# Side-chain changes at a nanobody interface with TolA

The target is the cell envelope integrity protein TolA from Erwiniaceae, and the sequence used here may represent one domain of it. The site combines a largely nonpolar helical face, an adjoining loop and a strand near the C terminus. The binder is a 114-residue nanobody, numbered sequentially along its chain and not by an antibody scheme. All structures and effects below are computed predictions, not measurements, and real binding may differ.

Target sequence: MKKSFFLALVVLLAGCQSNPQSQVRLKAKQSSKFPTAVELKNQCESQIPQAKADRDTLLWVCQFTSAIQYRLFDTDLYRGKICTLQVTQPVGQQPTDVMVLEGNQKLCAAAVDAIKGAIESETFPMRPKSMNEVIPVRVAPQ

Starting nanobody: QVQLVESGGGLVQAGGSLRLSCAASGSPISKYAMGWYRQAPGKQRELVAAIMPFGPIFYADSVKGRFTLSRDNAKNTVYLQMNSLKPEDTAVYYCNVLFSDDYWGQGTQVTVSS

Co-folded model of the target and the binder:
């Protein structure tokens, strides 16, 4: 009676998508369940003290990185690589542009895909007024 | 319990460079979001740069293109390379673990003269 365990374990949390991977119910279900924007916001608010300097910027950074972390897999493959990109985000909106400035092509493509996924699922955090609309992001996995 | 020790500050002329170090002990920094804050006389502390465990790095607009944040996990150390320094960069610089309980060391003084 050990039917479904094997369906759940294929290429577990690795993030490489393979269609027979859906035979591995446990991992496929986990990878298809992203936190909501409200869940990410609450998690970040609980971690960052109320008196922390520049808290609204840190809340955005926390929520941004958490939203893309579920979509940016296998960062160990990019150790030593750098991607510099720019996110344009008006107040009260999702980002309207993501532009690669320079860097490793594969890492930059992965980072852009993660950001677009967060935008499409509406989990990308709202930008506080204290931050500039054009937000540079550098990705340098260690 | 993480302990953080900042070093590398000093007096430098405008246009010069400094490299700040944040040596950590008690826990590996590889799993933490790390950052640098600075506080100029009479001003509030402000976030200068932040580095996430899986690679994203953020800079304050006032320092982008001039400052570079990096991490050496083998040395359990975070670095802030500061180039093209300006008098307005004069401040005490503090290393900090961003997404946990507040801890502030004594910091390291950076003074940029005209």

In the starting model, CDR2 residues M52, F54, P56 and F58 lie against the target's helical face, while binder G55 and I57 form backbone hydrogen bonds with target A140 and R138. CDR3 meets target I48, K52, L58 and C62, and the framework adds contacts with the loop at target K52 to D54. Each mutant is made from, and compared with, the best design so far, called the incumbent.

## CDR3 and CDR2 on the helical face

Changing F to V at position 99, in CDR3, gives a mutant predicted to bind far more weakly. F99 rests against target I48, L58 and C62, whereas the valine mutant cannot be placed on the target with confidence. Valine is also nonpolar, but it is probably too short to span these residues. The incumbent keeps F99.

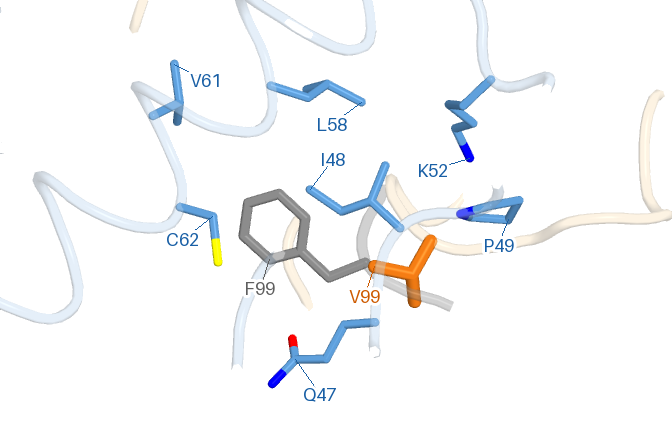
F to V at position 99 is laid onto the incumbent's pose near target I48, L58 and C62, with the old side chain gray, the new one orange and target residues blue. Dashes in these pictures mark polar contacts in a single prediction; some don't hold up in repeat predictions, and the text doesn't count them.

With P to S at position 56, in CDR2, predicted affinity falls sharply. The proline contacts target T65, and no reliable binding arrangement emerges with serine. A small polar side chain may be a poor match for this surface, and the loop may also lose some stiffness. The mutation is dropped.

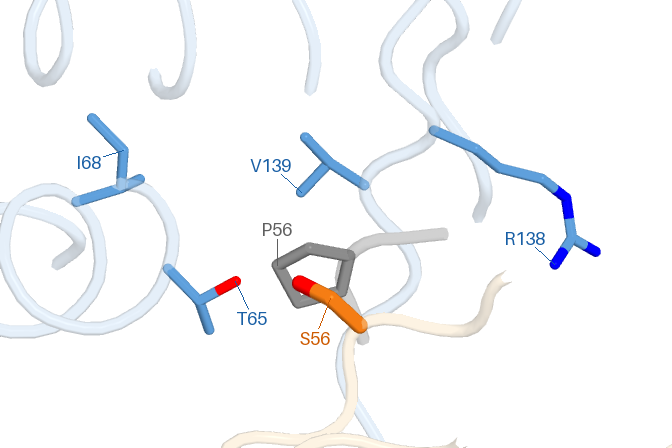
P to S at position 56 is shown with target T65, I68, R138 and V139.

F to L at position 58, also in CDR2, is predicted to destabilize the complex severely. The phenylalanine ring sits between helix and strand, touching target W60, V61, F64, T65 and V137. The mutant's pose is too uncertain to assign contacts, but leucine presumably cannot replace such a broad, flat surface. F58 stays.

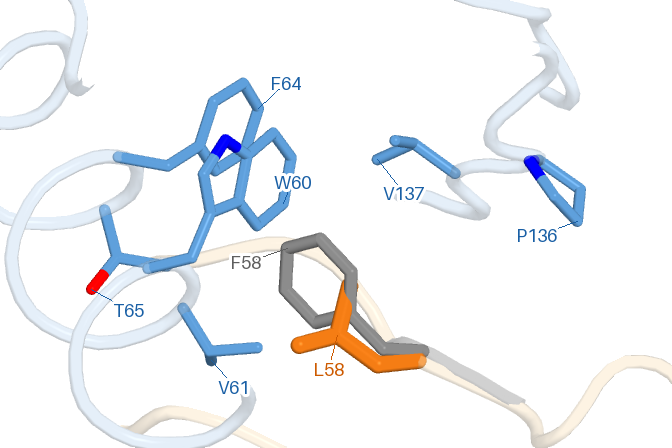
F to L at position 58 is overlaid on the incumbent's pose, among target W60, V61, F64, T65 and V137.

A double mutant, F to I at position 54 and F to I at position 99, is predicted to bind much worse. In the incumbent, F54 covers target T65, I68, Q69 and L72, and F99 covers the patch around target L58. With both rings replaced, the nanobody has no dependable pose. Lost nonpolar coverage is a likely cause, although the two mutations cannot be judged separately. Neither is retained.

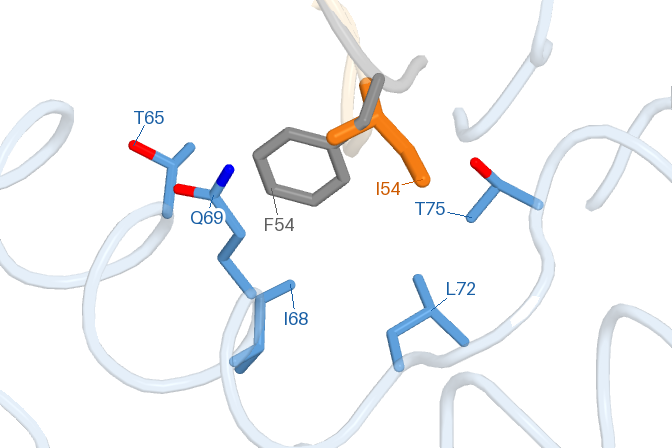
F to I at position 54 is laid onto the incumbent's pose beside target T65, I68, Q69 and L72.

On changing F to I at position 58, the modelled interaction gets far weaker. The ring's contacts around target W60, F64 and V137 again give way to an uncertain placement. Since two differently branched aliphatic residues fare alike, hydrophobicity alone seems insufficient here, and the size and shape of the ring probably matter. The starting design remains the incumbent.

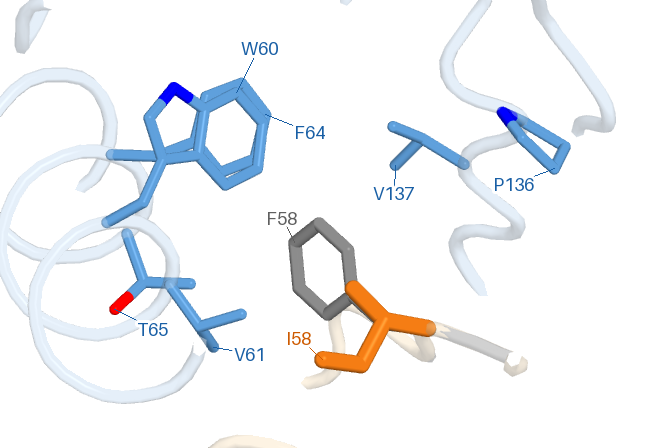
F to I at position 58 is superimposed on the incumbent's pose, with target W60, V61, F64, T65 and V137.

## CDR2 along the C-terminal strand

With I to E at position 57, in CDR2, predicted affinity rises. Isoleucine lies against target R138 and shares a backbone hydrogen bond with it. Glutamate preserves both interactions and adds a salt bridge to the arginine, while elsewhere binder F99 picks up a contact with target V61. Pairing opposite charges plausibly helps in this version of the loop, though it need not help in every setting. E57 is carried forward.

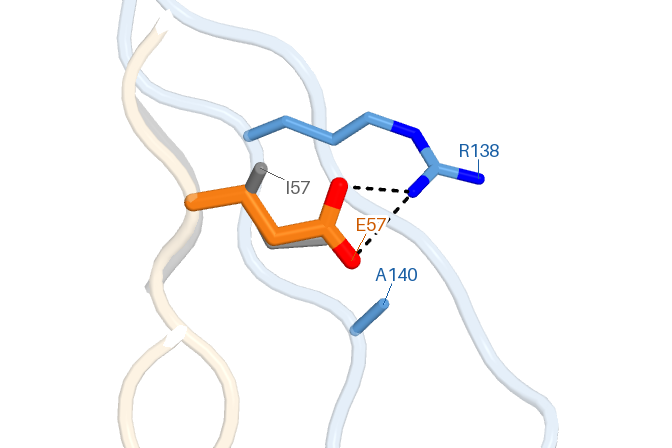
I to E at position 57 is shown beside target R138 and A140.

The mutant combining F to T at position 54 with P to F at position 56 is predicted to bind more tightly. T54 gives up the old ring's helical contacts and only grazes target T75 and P141. Where proline met just target T65, F56 reaches F64, I68 and L72 on the target's helical side and V137 and V139 on its strand. In effect, an aromatic ring moves to a position from which it bridges helix and strand. That may explain the gain, but this comparison does not isolate either mutation. Both enter the incumbent.

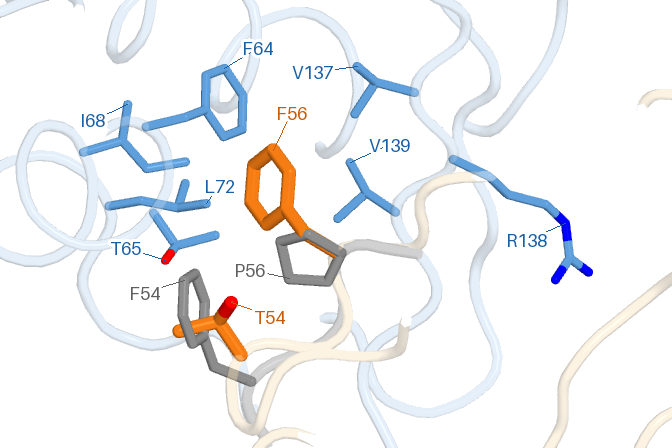
P to F at position 56 and F to T at position 54 are shown with target F64, I68, L72, V137 and V139.

G to D at position 55, between those two residues, is predicted to stabilize the complex. Glycine offers only a backbone hydrogen bond with target A140. Aspartate retains it, leans on target P141 and forms a hydrogen bond to the backbone of target Q142. The side chain thus appears to extend the interface to the target's C terminus without disturbing the backbone pairing. The incumbent now carries T54, D55, F56 and E57.

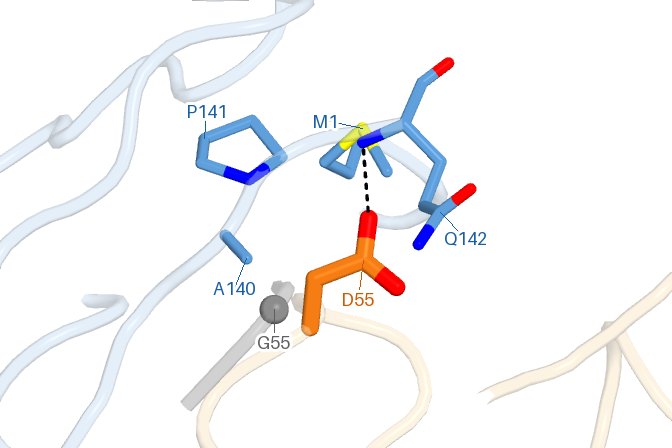
G to D at position 55 is shown with target A140, P141 and Q142.

## CDR1 and the CDR2 loop

S to Y at position 30, in CDR1, leaves predicted affinity about the same. Neither serine nor tyrosine makes a persistent contact with the target, so the added ring apparently has nothing to engage. S30 is kept.

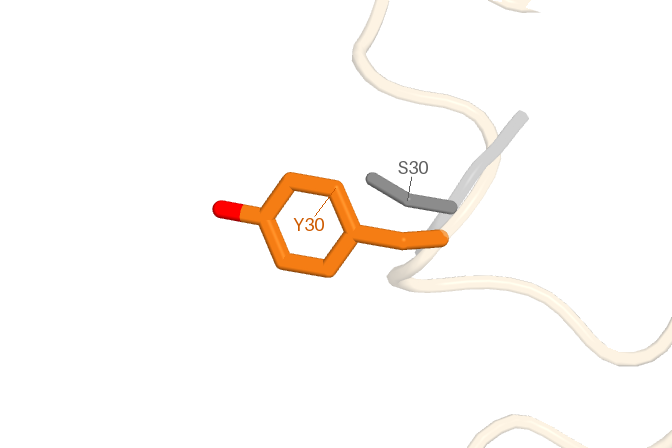
S to Y at position 30 is shown, with no target residue close enough to be drawn.

Changing T to D at position 54 yields a mutant predicted to bind worse. In the incumbent, threonine brushes target T65, T75 and V139, and aspartate makes similarly marginal contact with target T65 and Q69. The clearer differences lie elsewhere. Binder Y37 shifts its hydrogen bond and packing from target A53 to target D54, binder L47 loses its backbone hydrogen bond to that same aspartate, and binder D55 gains contact with target A140. A second negative charge beside D55 may alter how the nanobody sits, although the local contacts do not establish this. T54 stays.

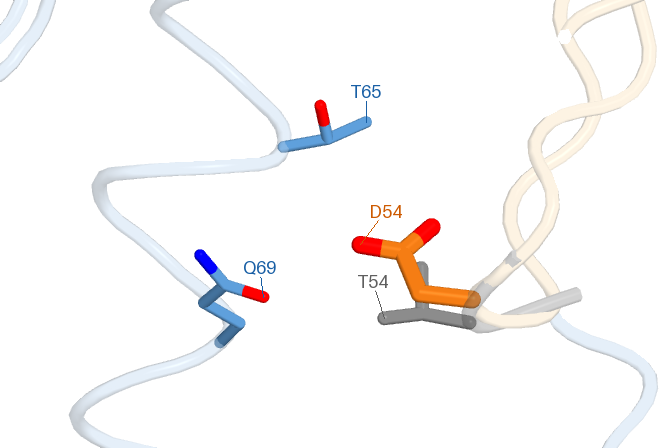
T to D at position 54 is shown near target T65 and Q69.

After E to I at position 57, which restores the starting residue, the modelled interaction is essentially unchanged. The salt bridge to target R138 disappears, but the backbone hydrogen bond and side-chain packing persist, and binder D55 gains contact with target A140. The charge pair therefore seems dispensable in the remodelled loop, perhaps because the neighbouring residues now hold it in place. The incumbent retains E57.

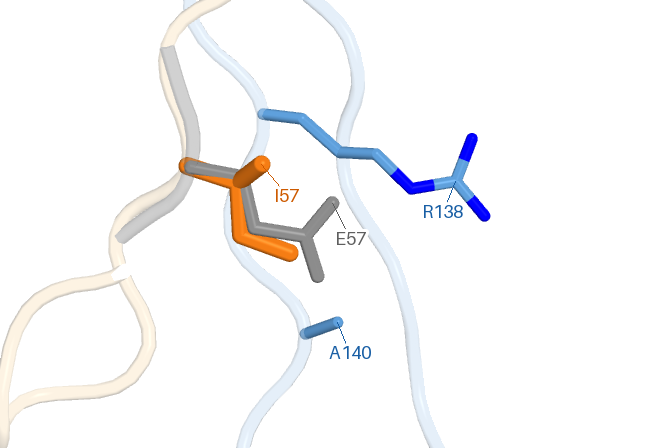
E to I at position 57 is shown beside target R138 and A140.

F to P at position 56, another return to a starting residue, makes predicted affinity fall steeply. In the incumbent the ring lies against target F64, I68, V137 and V139, and without it no convincing pose is found. The starting design accommodates proline here, but it also has F54. This suggests that the loop needs a large nonpolar group on this part of the target, which T54 and P56 together do not supply. F56 remains.

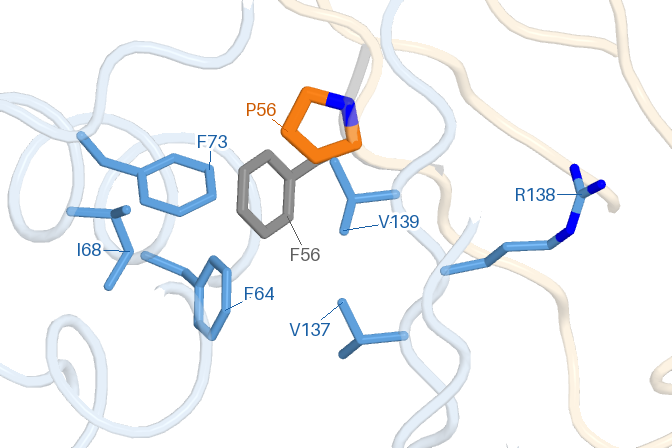
F to P at position 56 is laid onto the incumbent's pose, among target F64, I68, V137 and V139.

## The nonpolar patches under CDR3 and CDR2

With F to L at position 99, the nanobody is predicted to bind more weakly. Leucine keeps the contact with target I48 and adds Q47, but no longer reaches target L58 or C62. Other contacts shift too: binder F56 trades target F64 for T65, binder T54 meets target Q69, and binder L47 meets target T57. As with valine, the smaller side chain seems unable to cover the whole patch. The incumbent keeps F99.

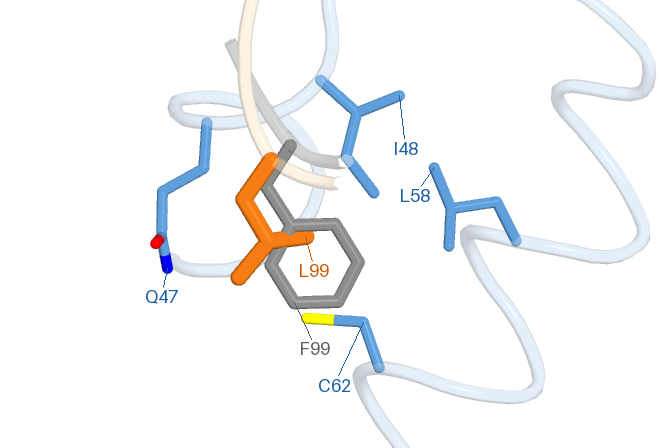
F to L at position 99 is shown with target Q47, I48, L58 and C62.

Together, T to D at position 54 and S to P at position 100, in CDR3, are predicted to destabilize the complex greatly. The old residues only skim the target, whereas the aspartate settles against target Q69 and the proline against target Q47. Binder F56, F58 and F99 also gain contacts, with target T65, I135 and Q47 respectively. However, binder Y37 loses its hold on target A53, and binder L47 its hydrogen bond to target D54. These framework losses also occur with the aspartate alone and may outweigh the new packing. Proline may add a penalty by constraining CDR3, but it is not examined by itself. Both mutations are discarded.

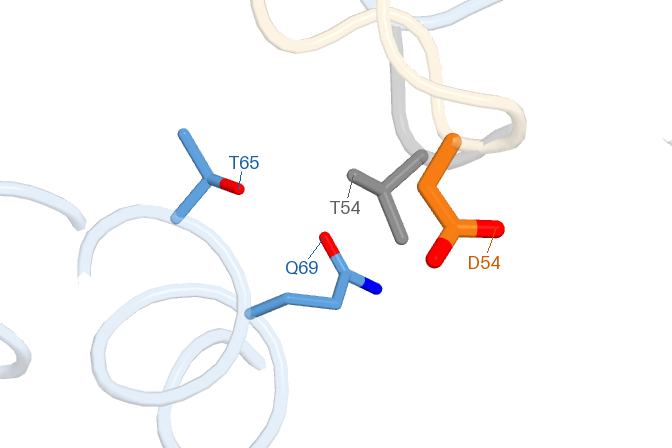
T to D at position 54, from the double mutant, is shown with target T65 and Q69.

F to E at position 56 makes the modelled interaction much weaker. The ring's partners, target F64, I68, V137 and V139, are all nonpolar, and the glutamate mutant has no trustworthy pose. Placing a carboxylate among them would probably cost its hydration without offering a compensating charge. The incumbent is unchanged.

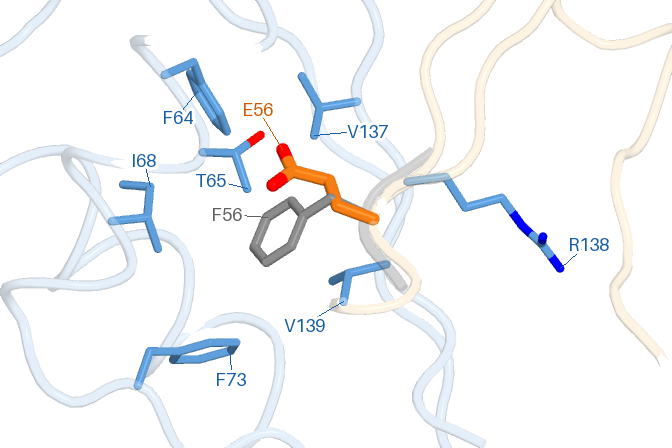
F to E at position 56 is overlaid on the incumbent's pose, with target F64, I68, V137 and V139.

## The whole interface

The best design overall carries F to T at position 54, G to D at position 55, P to F at position 56 and I to E at position 57, all in CDR2. It is predicted to bind far more tightly than the starting nanobody, and its interface is modelled with confidence.

Final nanobody: QVQLVESGGGLVQAGGSLRLSCAASGSPISKYAMGWYRQAPGKQRELVAAIMPTDFEFYADSVKGRFTLSRDNAKNTVYLQMNSLKPEDTAVYYCNVLFSDDYWGQGTQVTVSS

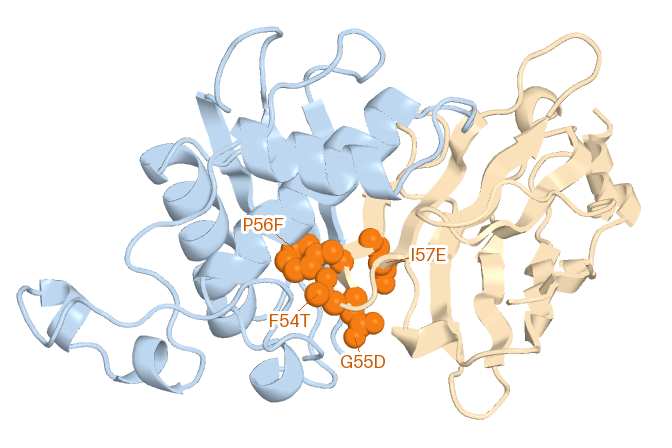
The whole final complex is shown with the target pale blue, the binder pale orange and the side chains that differ from the start as orange spheres.

The predictions favor a binder anchored by phenylalanine at positions 56, 58 and 99. F56 and F58 bridge the target's helical face and its strand around F64 and V137, and F99 covers target I48, L58 and C62. Along the C-terminal stretch, they favor backbone pairing from binder positions 55 and 57, with an aspartate at 55 that reaches target P141 and Q142. Position 57 accepts either glutamate or isoleucine in the final loop. Around the target's K52 to D54 loop, the favored design preserves the hydrogen bonds from binder Y37, L47 and CDR3, together with the salt bridge from binder D102 to target K52, although none of these residues is mutated directly.

The predictions disfavor smaller aliphatic residues at positions 58 and 99, polar or charged residues at 56, aspartate at 54, and a loop with no aromatic ring at either 54 or 56. Added bulk away from the target, as at position 30, brings no predicted benefit.